# Editing an antibody Fv against a YtxH domain-containing protein

The target is a YtxH domain-containing protein from a Gemmatimonadales bacterium.

Target sequence: MRSRGITFVGGVAFGAVAGWLLAQKRLVSHRRDLFSARPLRRLAALGFLAGQDGVETVRLLRDYLAWERQPVLRRRAETIVRRMEATLR

Starting Fv, with heavy (HC) and light (LC) chains each numbered sequentially: VH: QVQLVQSGAEVKKPGSSVKVSCKASGGTSKAYVISWVRQAPGQGLEYLGEVFFKRGITNYNKKFKGRVTITADKSTSTAYMELSSLRSEDTAVYYCARSQIRGYSDSLPLAYWGQGTMVTVSS VL: DVVMTQSPLSLPVTLGQPASISCRSSQSLLDSDGNSYLNWFQQRPGQSPRRLIYKASNRASGVPDRFSGSGSGTDFTLKISRVEAEDVGVYYCMQDFNDLLTFGQGTKLEIK

Backbone model:
């Protein structure tokens, strides 16, 4: 048996680590963009965070709602928060 | 009850800087915005910028970007506005103001105002 | 930037008579939620500004019902049904529809 199985497993483990690191970079980037000066970046961040869960995401979005002035963005964030709060309880 | 207390009047020379403080009291949340608005003698109101207290996130009127620095000190519940390279046209009363929160999803702008700080720029 | 234009800039009024102040924005302040994000502030002589009206037509807490706001989109009006002596001061409209707050020039209300 060649060592192809070990190399393949190592390659998959390395790709999984790389994929995880990219996902973490995206999470950090979108959390930063949530408070961006540019409304389109804030909107993209809301779309990404809508797919997250957990108390920390709800806490972040509650802070965001105390800051955001634009009505469309506020309504979108409110919908996300209410949905998340319902699933947490 | 929300209260905003500002630092006292200042007299400054052209080319110098001024730093005005705004101490917020009342309420239980650090998740609020402190905005800065000025009014030259006999003139209208002009927005300078703001800081989101809890996260230190700032927004500036581009007219003043580069001369205005707004900061927050959470430990003292105090916001600061610093205006550099002062000119005689910067003579004004400087106000801080806070939005009212009616729940996490509804914020009403500039509901509470400080008493104002007179800054006089003269040679 | 959203430019806010008030008229008149000076408004002498006889005590007990109505007063009307106009505000126009260079862009629509109307959102799909049906609200227009236009506010009115009063500044009495020597005092800090005080919020009177938010979302075009809602009176702030403690504001007498002789004050009313109307309008939508780009054209707004503040009305005082019967001017009283304590109404002397400068009135400002302000938009909070976007990230940058902008005020009208102010309307100075005086008793003639």

All structures and binding effects described here are computed predictions, not measurements.

Trial 1. The edit is LC leucine 101 to aspartate, in CDR-L3, where the leucine rests against Arg69 in a target loop. Against the incumbent (the best design so far, here the starting Fv), the edit likely ties on predicted binding. The aspartate forms a salt bridge with the same arginine, which may simply repay the lost packing. Leucine stays.

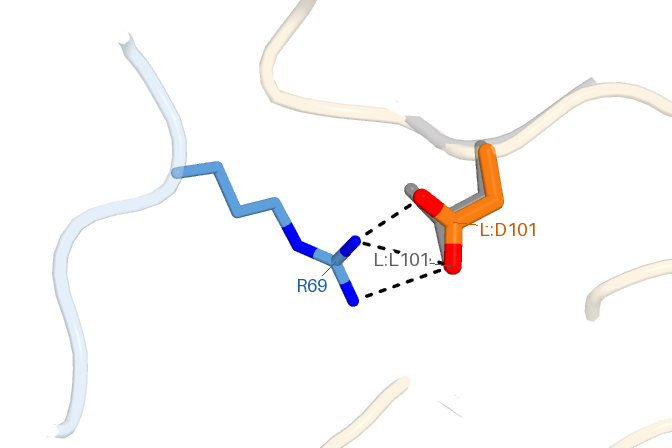
LC leucine 101 to aspartate beside target Arg69, with the old side chain gray, the new one orange and the target blue. These views use one predicted model apiece and draw its polar contacts as dashes; the text counts only contacts that most of the models share.

Trial 2. LC tyrosine 37 to leucine replaces a CDR-L1 ring that lies against target Pro71. Predicted binding moves downward. The leucine cannot be placed with confidence, so any explanation is tentative, but a flat aromatic face often suits a proline ring better than a shorter, branched side chain does. Tyrosine is kept.

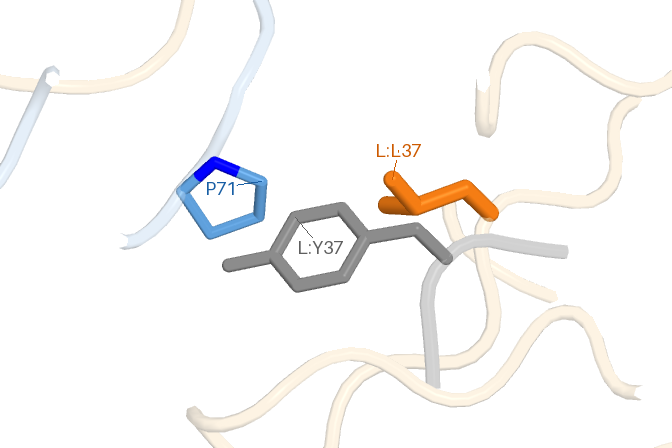
LC tyrosine 37 to leucine, shown with target Pro71.

Trial 3. HC glutamate 50 to leucine alters a CDR-H2 residue that forms a salt bridge with target Arg69. The computed verdict is strongly detrimental. No reliable geometry emerges for the leucine, although it plausibly leaves the arginine's charge without a partner inside the interface. Glutamate remains.

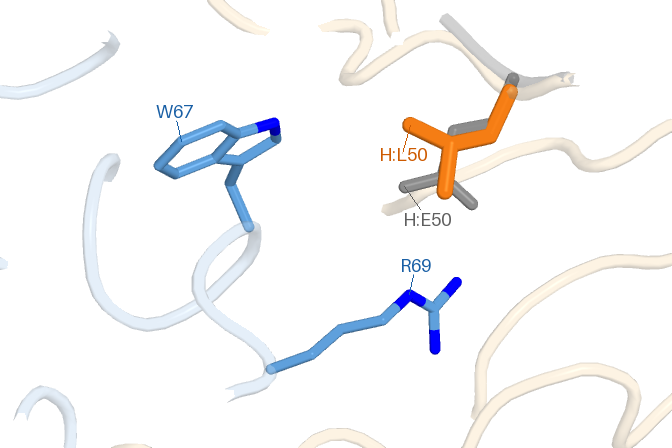
HC glutamate 50 to leucine, laid onto the earlier design's pose, with target Trp67 and Arg69.

Trial 4. Two CDR-H3 edits come together: HC serine 105 to aspartate and HC proline 109 to leucine. The serine makes a backbone hydrogen bond to target Arg74 and both touches and hydrogen-bonds to target Glu78, while the proline grazes target Arg69. Placed in the incumbent, the pair seems inconsequential for predicted binding. The aspartate holds no steady contact, the leucine still only grazes target Arg69, and LC Asp99 gains a backbone hydrogen bond to that arginine. Gains and losses may cancel, and neither edit is kept.

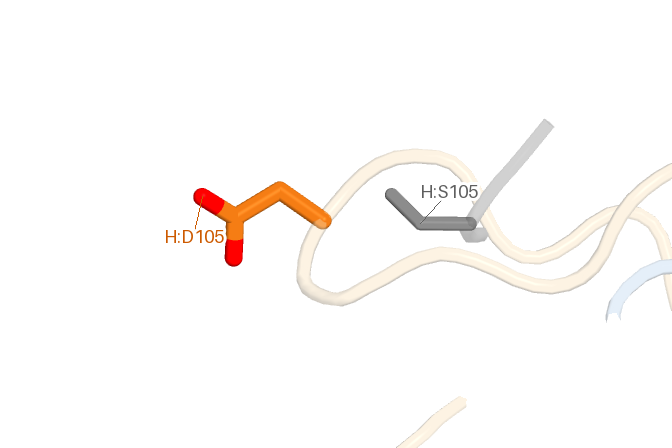
HC serine 105 to aspartate, with the old binder laid onto the new pose and no target residue close enough to draw.

Trial 5. HC tyrosine 104 to phenylalanine removes a hydroxyl in CDR-H3. The tyrosine hydrogen-bonds to target Glu85 and leans on target Val81 and Arg82. According to the prediction, the variant binds about as well as the incumbent. Phenylalanine loses the hydrogen bond but touches target Arg62, Glu78, Val81 and Arg82, so broader packing may compensate. Tyrosine stays.

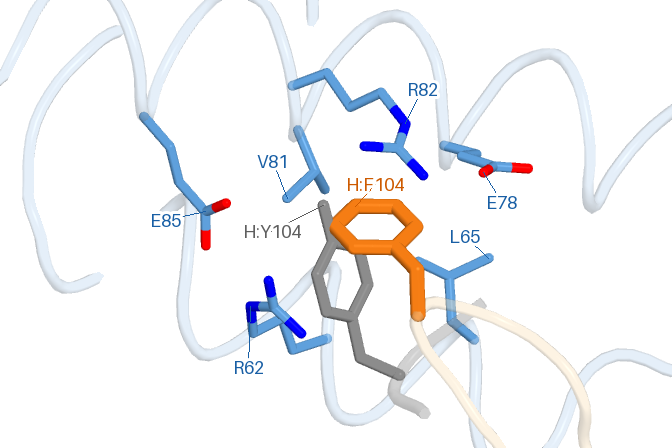
HC tyrosine 104 to phenylalanine among target Arg62, Leu65, Glu78, Val81, Arg82 and Glu85.

Trial 6. HC serine 107 to leucine changes a CDR-H3 residue that only brushes target Ala66 and Arg74. Against the incumbent, the edit likely wins on predicted binding. Leucine settles against target Ala66, Trp67 and Arg69, where a helix gives way to a loop. It probably buries nonpolar surface that the small, polar serine cannot cover. This variant becomes the incumbent.

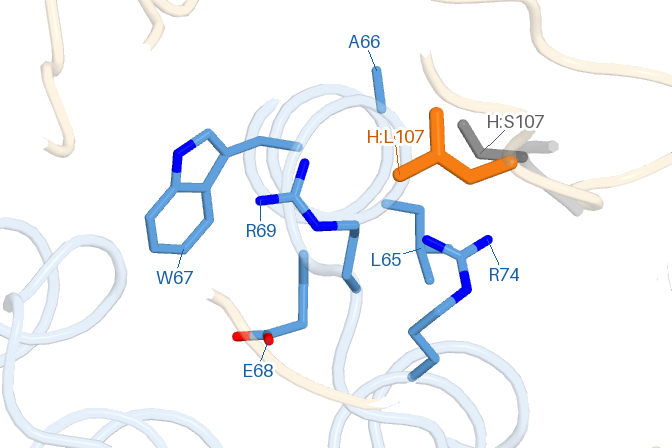
HC serine 107 to leucine among target Leu65, Ala66, Trp67, Glu68, Arg69 and Arg74.

Trial 7. HC phenylalanine 52 to histidine is paired with LC serine 32 to glutamine. The phenylalanine, in CDR-H2, sits against target Phe35, Asp63, Ala66 and Trp67; the serine, in CDR-L1, hydrogen-bonds to target Arg75. Predicted binding moves sharply downward. Histidine touches target Asp63 and Trp67 and hydrogen-bonds to the former's backbone, but both it and HC Arg55 lose contact with target Phe35. Glutamine merely skims target Val72, and LC Asp31 loses its salt bridge to target Arg75. Poorer hydrophobic cover, lost polar contacts or both could be responsible. Both edits are dropped.

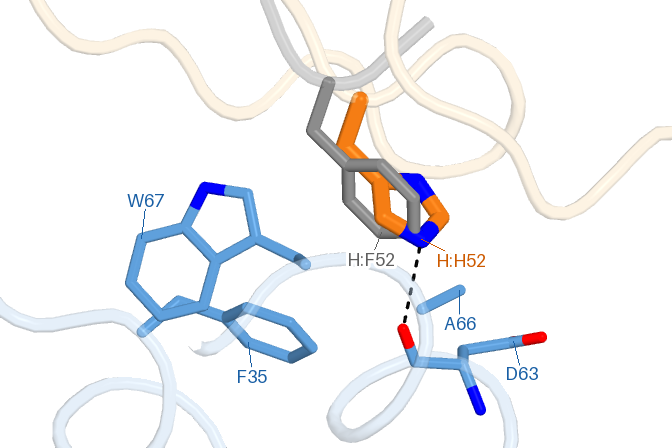
HC phenylalanine 52 to histidine, with target Phe35, Asp63, Ala66 and Trp67.

Trial 8. HC aspartate 106 to glutamate lengthens a CDR-H3 acid that, in the incumbent, scarcely reaches target Arg74. The computed verdict is beneficial. Glutamate's own contact is equally faint and does not explain the gain. Nearby, however, HC Tyr104 adds a backbone hydrogen bond to target Arg62 and packing against target Glu85, while HC Ser105 meets target Leu65. The extra methylene may help the loop settle differently. The edit is carried forward.

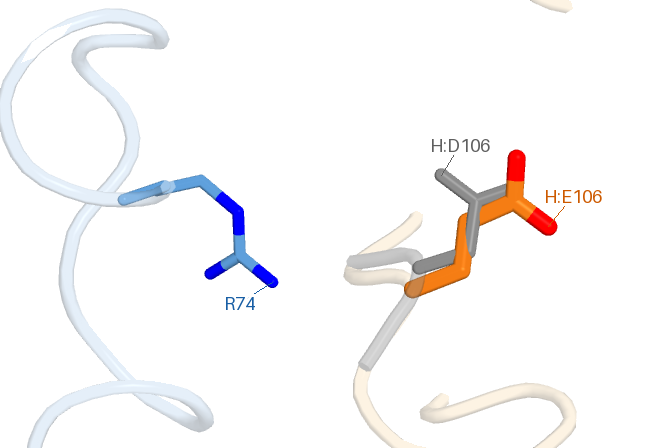
HC aspartate 106 to glutamate beside target Arg74.

Trial 9. HC lysine 30 to aspartate reverses a charge in CDR-H1, at a position with no lasting target contact. Placed in the incumbent, the edit seems inconsequential for modelled binding. Aspartate finds no partner either, which suggests the position is too remote for its charge to matter. Lysine is retained.

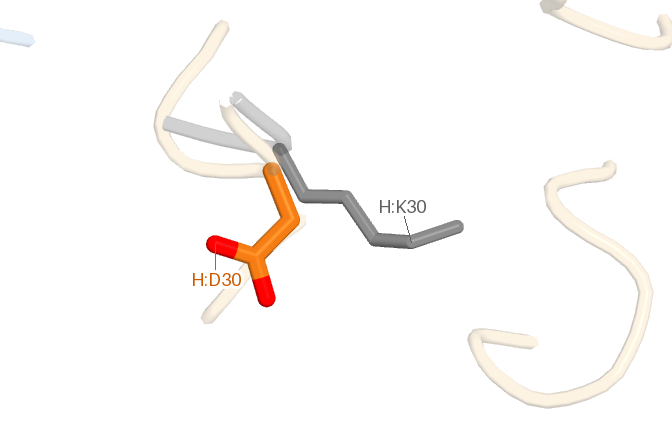
HC lysine 30 to aspartate, with no target residue near enough to draw.

Trial 10. LC aspartate 33 to isoleucine changes a CDR-L1 residue in marginal contact with target Arg75. According to the prediction, the variant binds much like the incumbent. Isoleucine lies against the arginine, but LC Ser32 loses its hydrogen bond to it, apparently an even exchange. Aspartate stays.

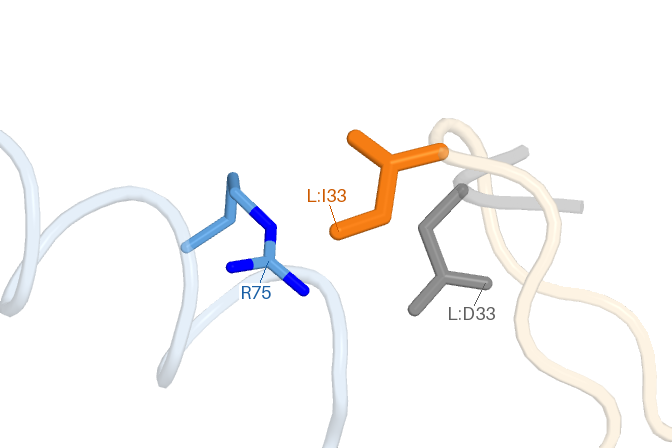
LC aspartate 33 to isoleucine beside target Arg75.

Trial 11. HC phenylalanine 53 to valine, in CDR-H2, accompanies LC aspartate 96 to serine, in CDR-L3. The phenylalanine has no consistent target contact, and the aspartate just brushes target Arg69. Against the incumbent, the pair likely wins on predicted binding. Neither new residue adds a contact itself. Instead, target Arg69 gains packing from HC Leu107 and HC Pro109 and a backbone hydrogen bond with LC Asp99, while HC Tyr104 gives up packing against target Arg82 and Glu85. A closer fit around target Arg69 may explain the result, though neither edit can be credited alone. Both join the incumbent.

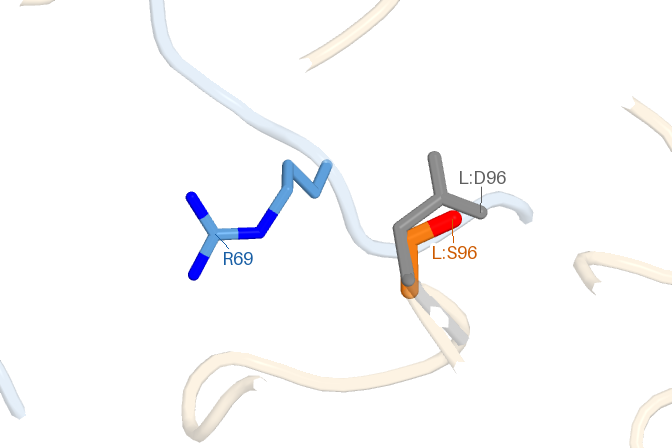
LC aspartate 96 to serine beside target Arg69.

Trial 12. HC tyrosine 104 to tryptophan enlarges the aromatic side chain. The tyrosine now hydrogen-bonds to target Arg62 and Glu85, and also meets that arginine through packing and a backbone hydrogen bond. Predicted binding shows no clear movement. Tryptophan keeps the backbone bond and spreads over target Arg62, Leu65, Glu78, Val81 and Arg82, perhaps only offsetting the other hydrogen bonds it loses. The incumbent stands.

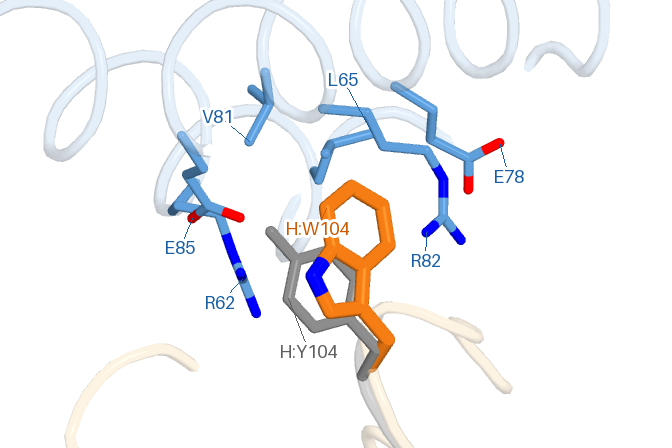
HC tyrosine 104 to tryptophan among target Arg62, Leu65, Glu78, Val81, Arg82 and Glu85.

Trial 13. HC tyrosine 104 to glutamate puts an acid in place of the residue that engages target Arg62 and Glu85. The computed verdict is that the edit is inconsequential. Glutamate makes no stable contact, and HC Ser105 loses touch with target Leu65. The contacts do not explain the tie, unless those lost contribute little overall. The edit is not kept.

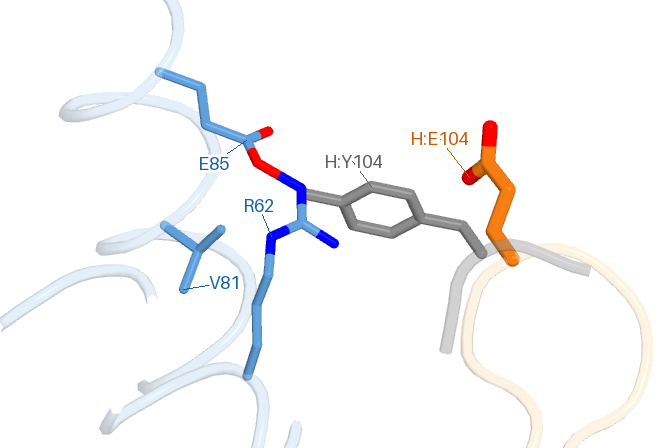
HC tyrosine 104 to glutamate, with target Arg62, Val81 and Glu85.

Trial 14. LC serine 96 to arginine introduces a long, basic side chain where serine lightly touches target Arg69. Placed in the incumbent, the edit seems unfavorable to predicted binding. The new arginine presses against target Arg69, bringing like charges together, and the salt bridge from HC Glu50 disappears. HC Leu107 loses target Trp67, while HC Tyr104 trades a hydrogen bond to target Arg62 for packing against target Val81, Arg82 and Glu85. Repulsion and crowding around target Arg69 are the likely causes. Serine remains.

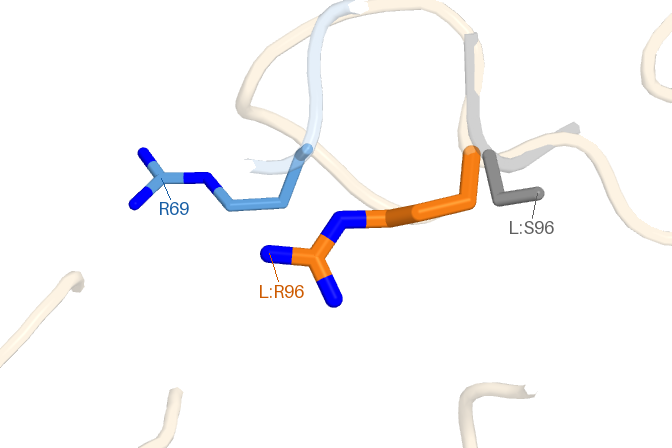
LC serine 96 to arginine beside target Arg69.

Trial 15. HC phenylalanine 52 to leucine comes with LC serine 32 to aspartate. The phenylalanine contacts target Phe35, Asp63, Ala66 and Trp67, and the serine hydrogen-bonds to target Arg75. According to the prediction, the variant binds about the same as the incumbent. Leucine retains target Asp63 and Trp67, and HC Arg55 reaches target Leu60. LC Asp32 and LC Asp33 form salt bridges with target Arg75, replacing the one from LC Asp31. Unlike the pair in trial 7, this one keeps HC position 52 nonpolar and the arginine paired with acids, which may explain the tie. Neither edit is adopted.

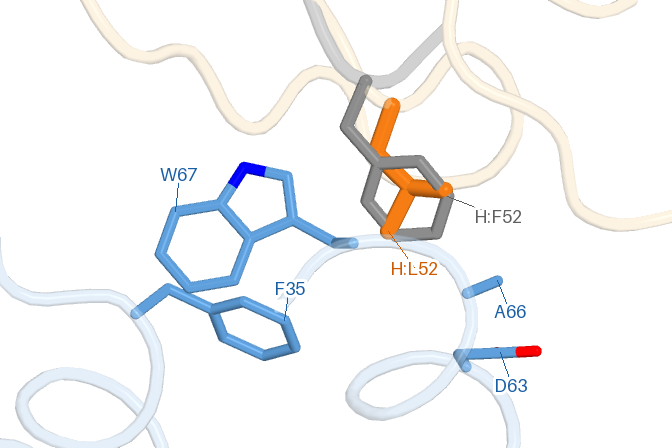
HC phenylalanine 52 to leucine, with target Phe35, Asp63, Ala66 and Trp67.

Trial 16. HC tyrosine 104 to arginine places a positive charge where tyrosine bonds to target Arg62 and Glu85. Against the incumbent, the edit likely ties on predicted binding. The arginine forms a salt bridge with target Glu85 but sits close to target Arg62, so attraction and repulsion may balance. Tyrosine stays.

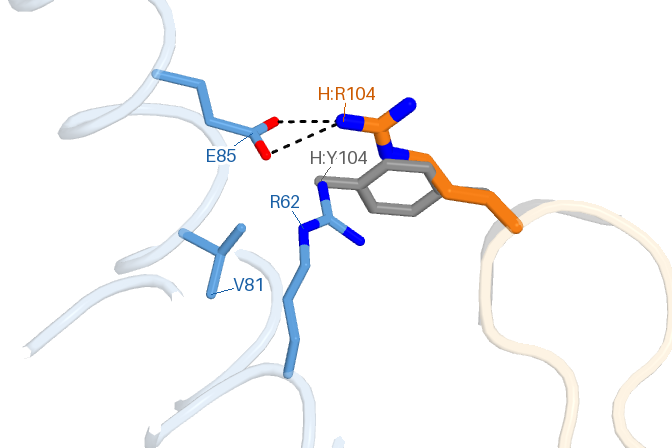
HC tyrosine 104 to arginine, with target Arg62, Val81 and Glu85.

The best design overall comes from trial 11 and is predicted to bind far better than the start. It carries HC phenylalanine 53 to valine, HC aspartate 106 to glutamate, HC serine 107 to leucine and LC aspartate 96 to serine.

Final sequence: VH: QVQLVQSGAEVKKPGSSVKVSCKASGGTSKAYVISWVRQAPGQGLEYLGEVFVKRGITNYNKKFKGRVTITADKSTSTAYMELSSLRSEDTAVYYCARSQIRGYSELLPLAYWGQGTMVTVSS VL: DVVMTQSPLSLPVTLGQPASISCRSSQSLLDSDGNSYLNWFQQRPGQSPRRLIYKASNRASGVPDRFSGSGSGTDFTLKISRVEAEDVGVYYCMQSFNDLLTFGQGTKLEIK

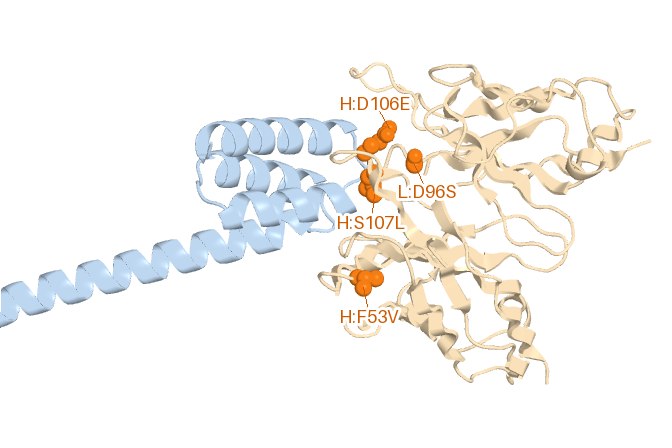
The final complex, with the target pale blue, the binder pale orange and side chains that differ from the start as orange spheres.

The predictions favor a binder that surrounds target Arg69, with glutamate at HC 50 to pair its charge and a small residue such as serine at LC 96, whose benefit is seen only alongside HC Val53. They favor nonpolar cover for target Ala66 and Trp67, supplied by leucine at HC 107 and phenylalanine at HC 52. They also prefer tyrosine at LC 37 against target Pro71 and glutamate at HC 106, probably for its effect on the loop. In the modelled interface, HC Lys54 and HC Arg55 complement target Asp63, while acidic and hydrogen-bonding CDR-L1 residues hold target Arg75.

HC 104 accepts aromatic, acidic and basic side chains with little predicted change, so additional contacts there need not help. The changes to avoid, by these predictions, are leucine at HC 50 or LC 37, arginine at LC 96, and histidine at HC 52 combined with glutamine at LC 32.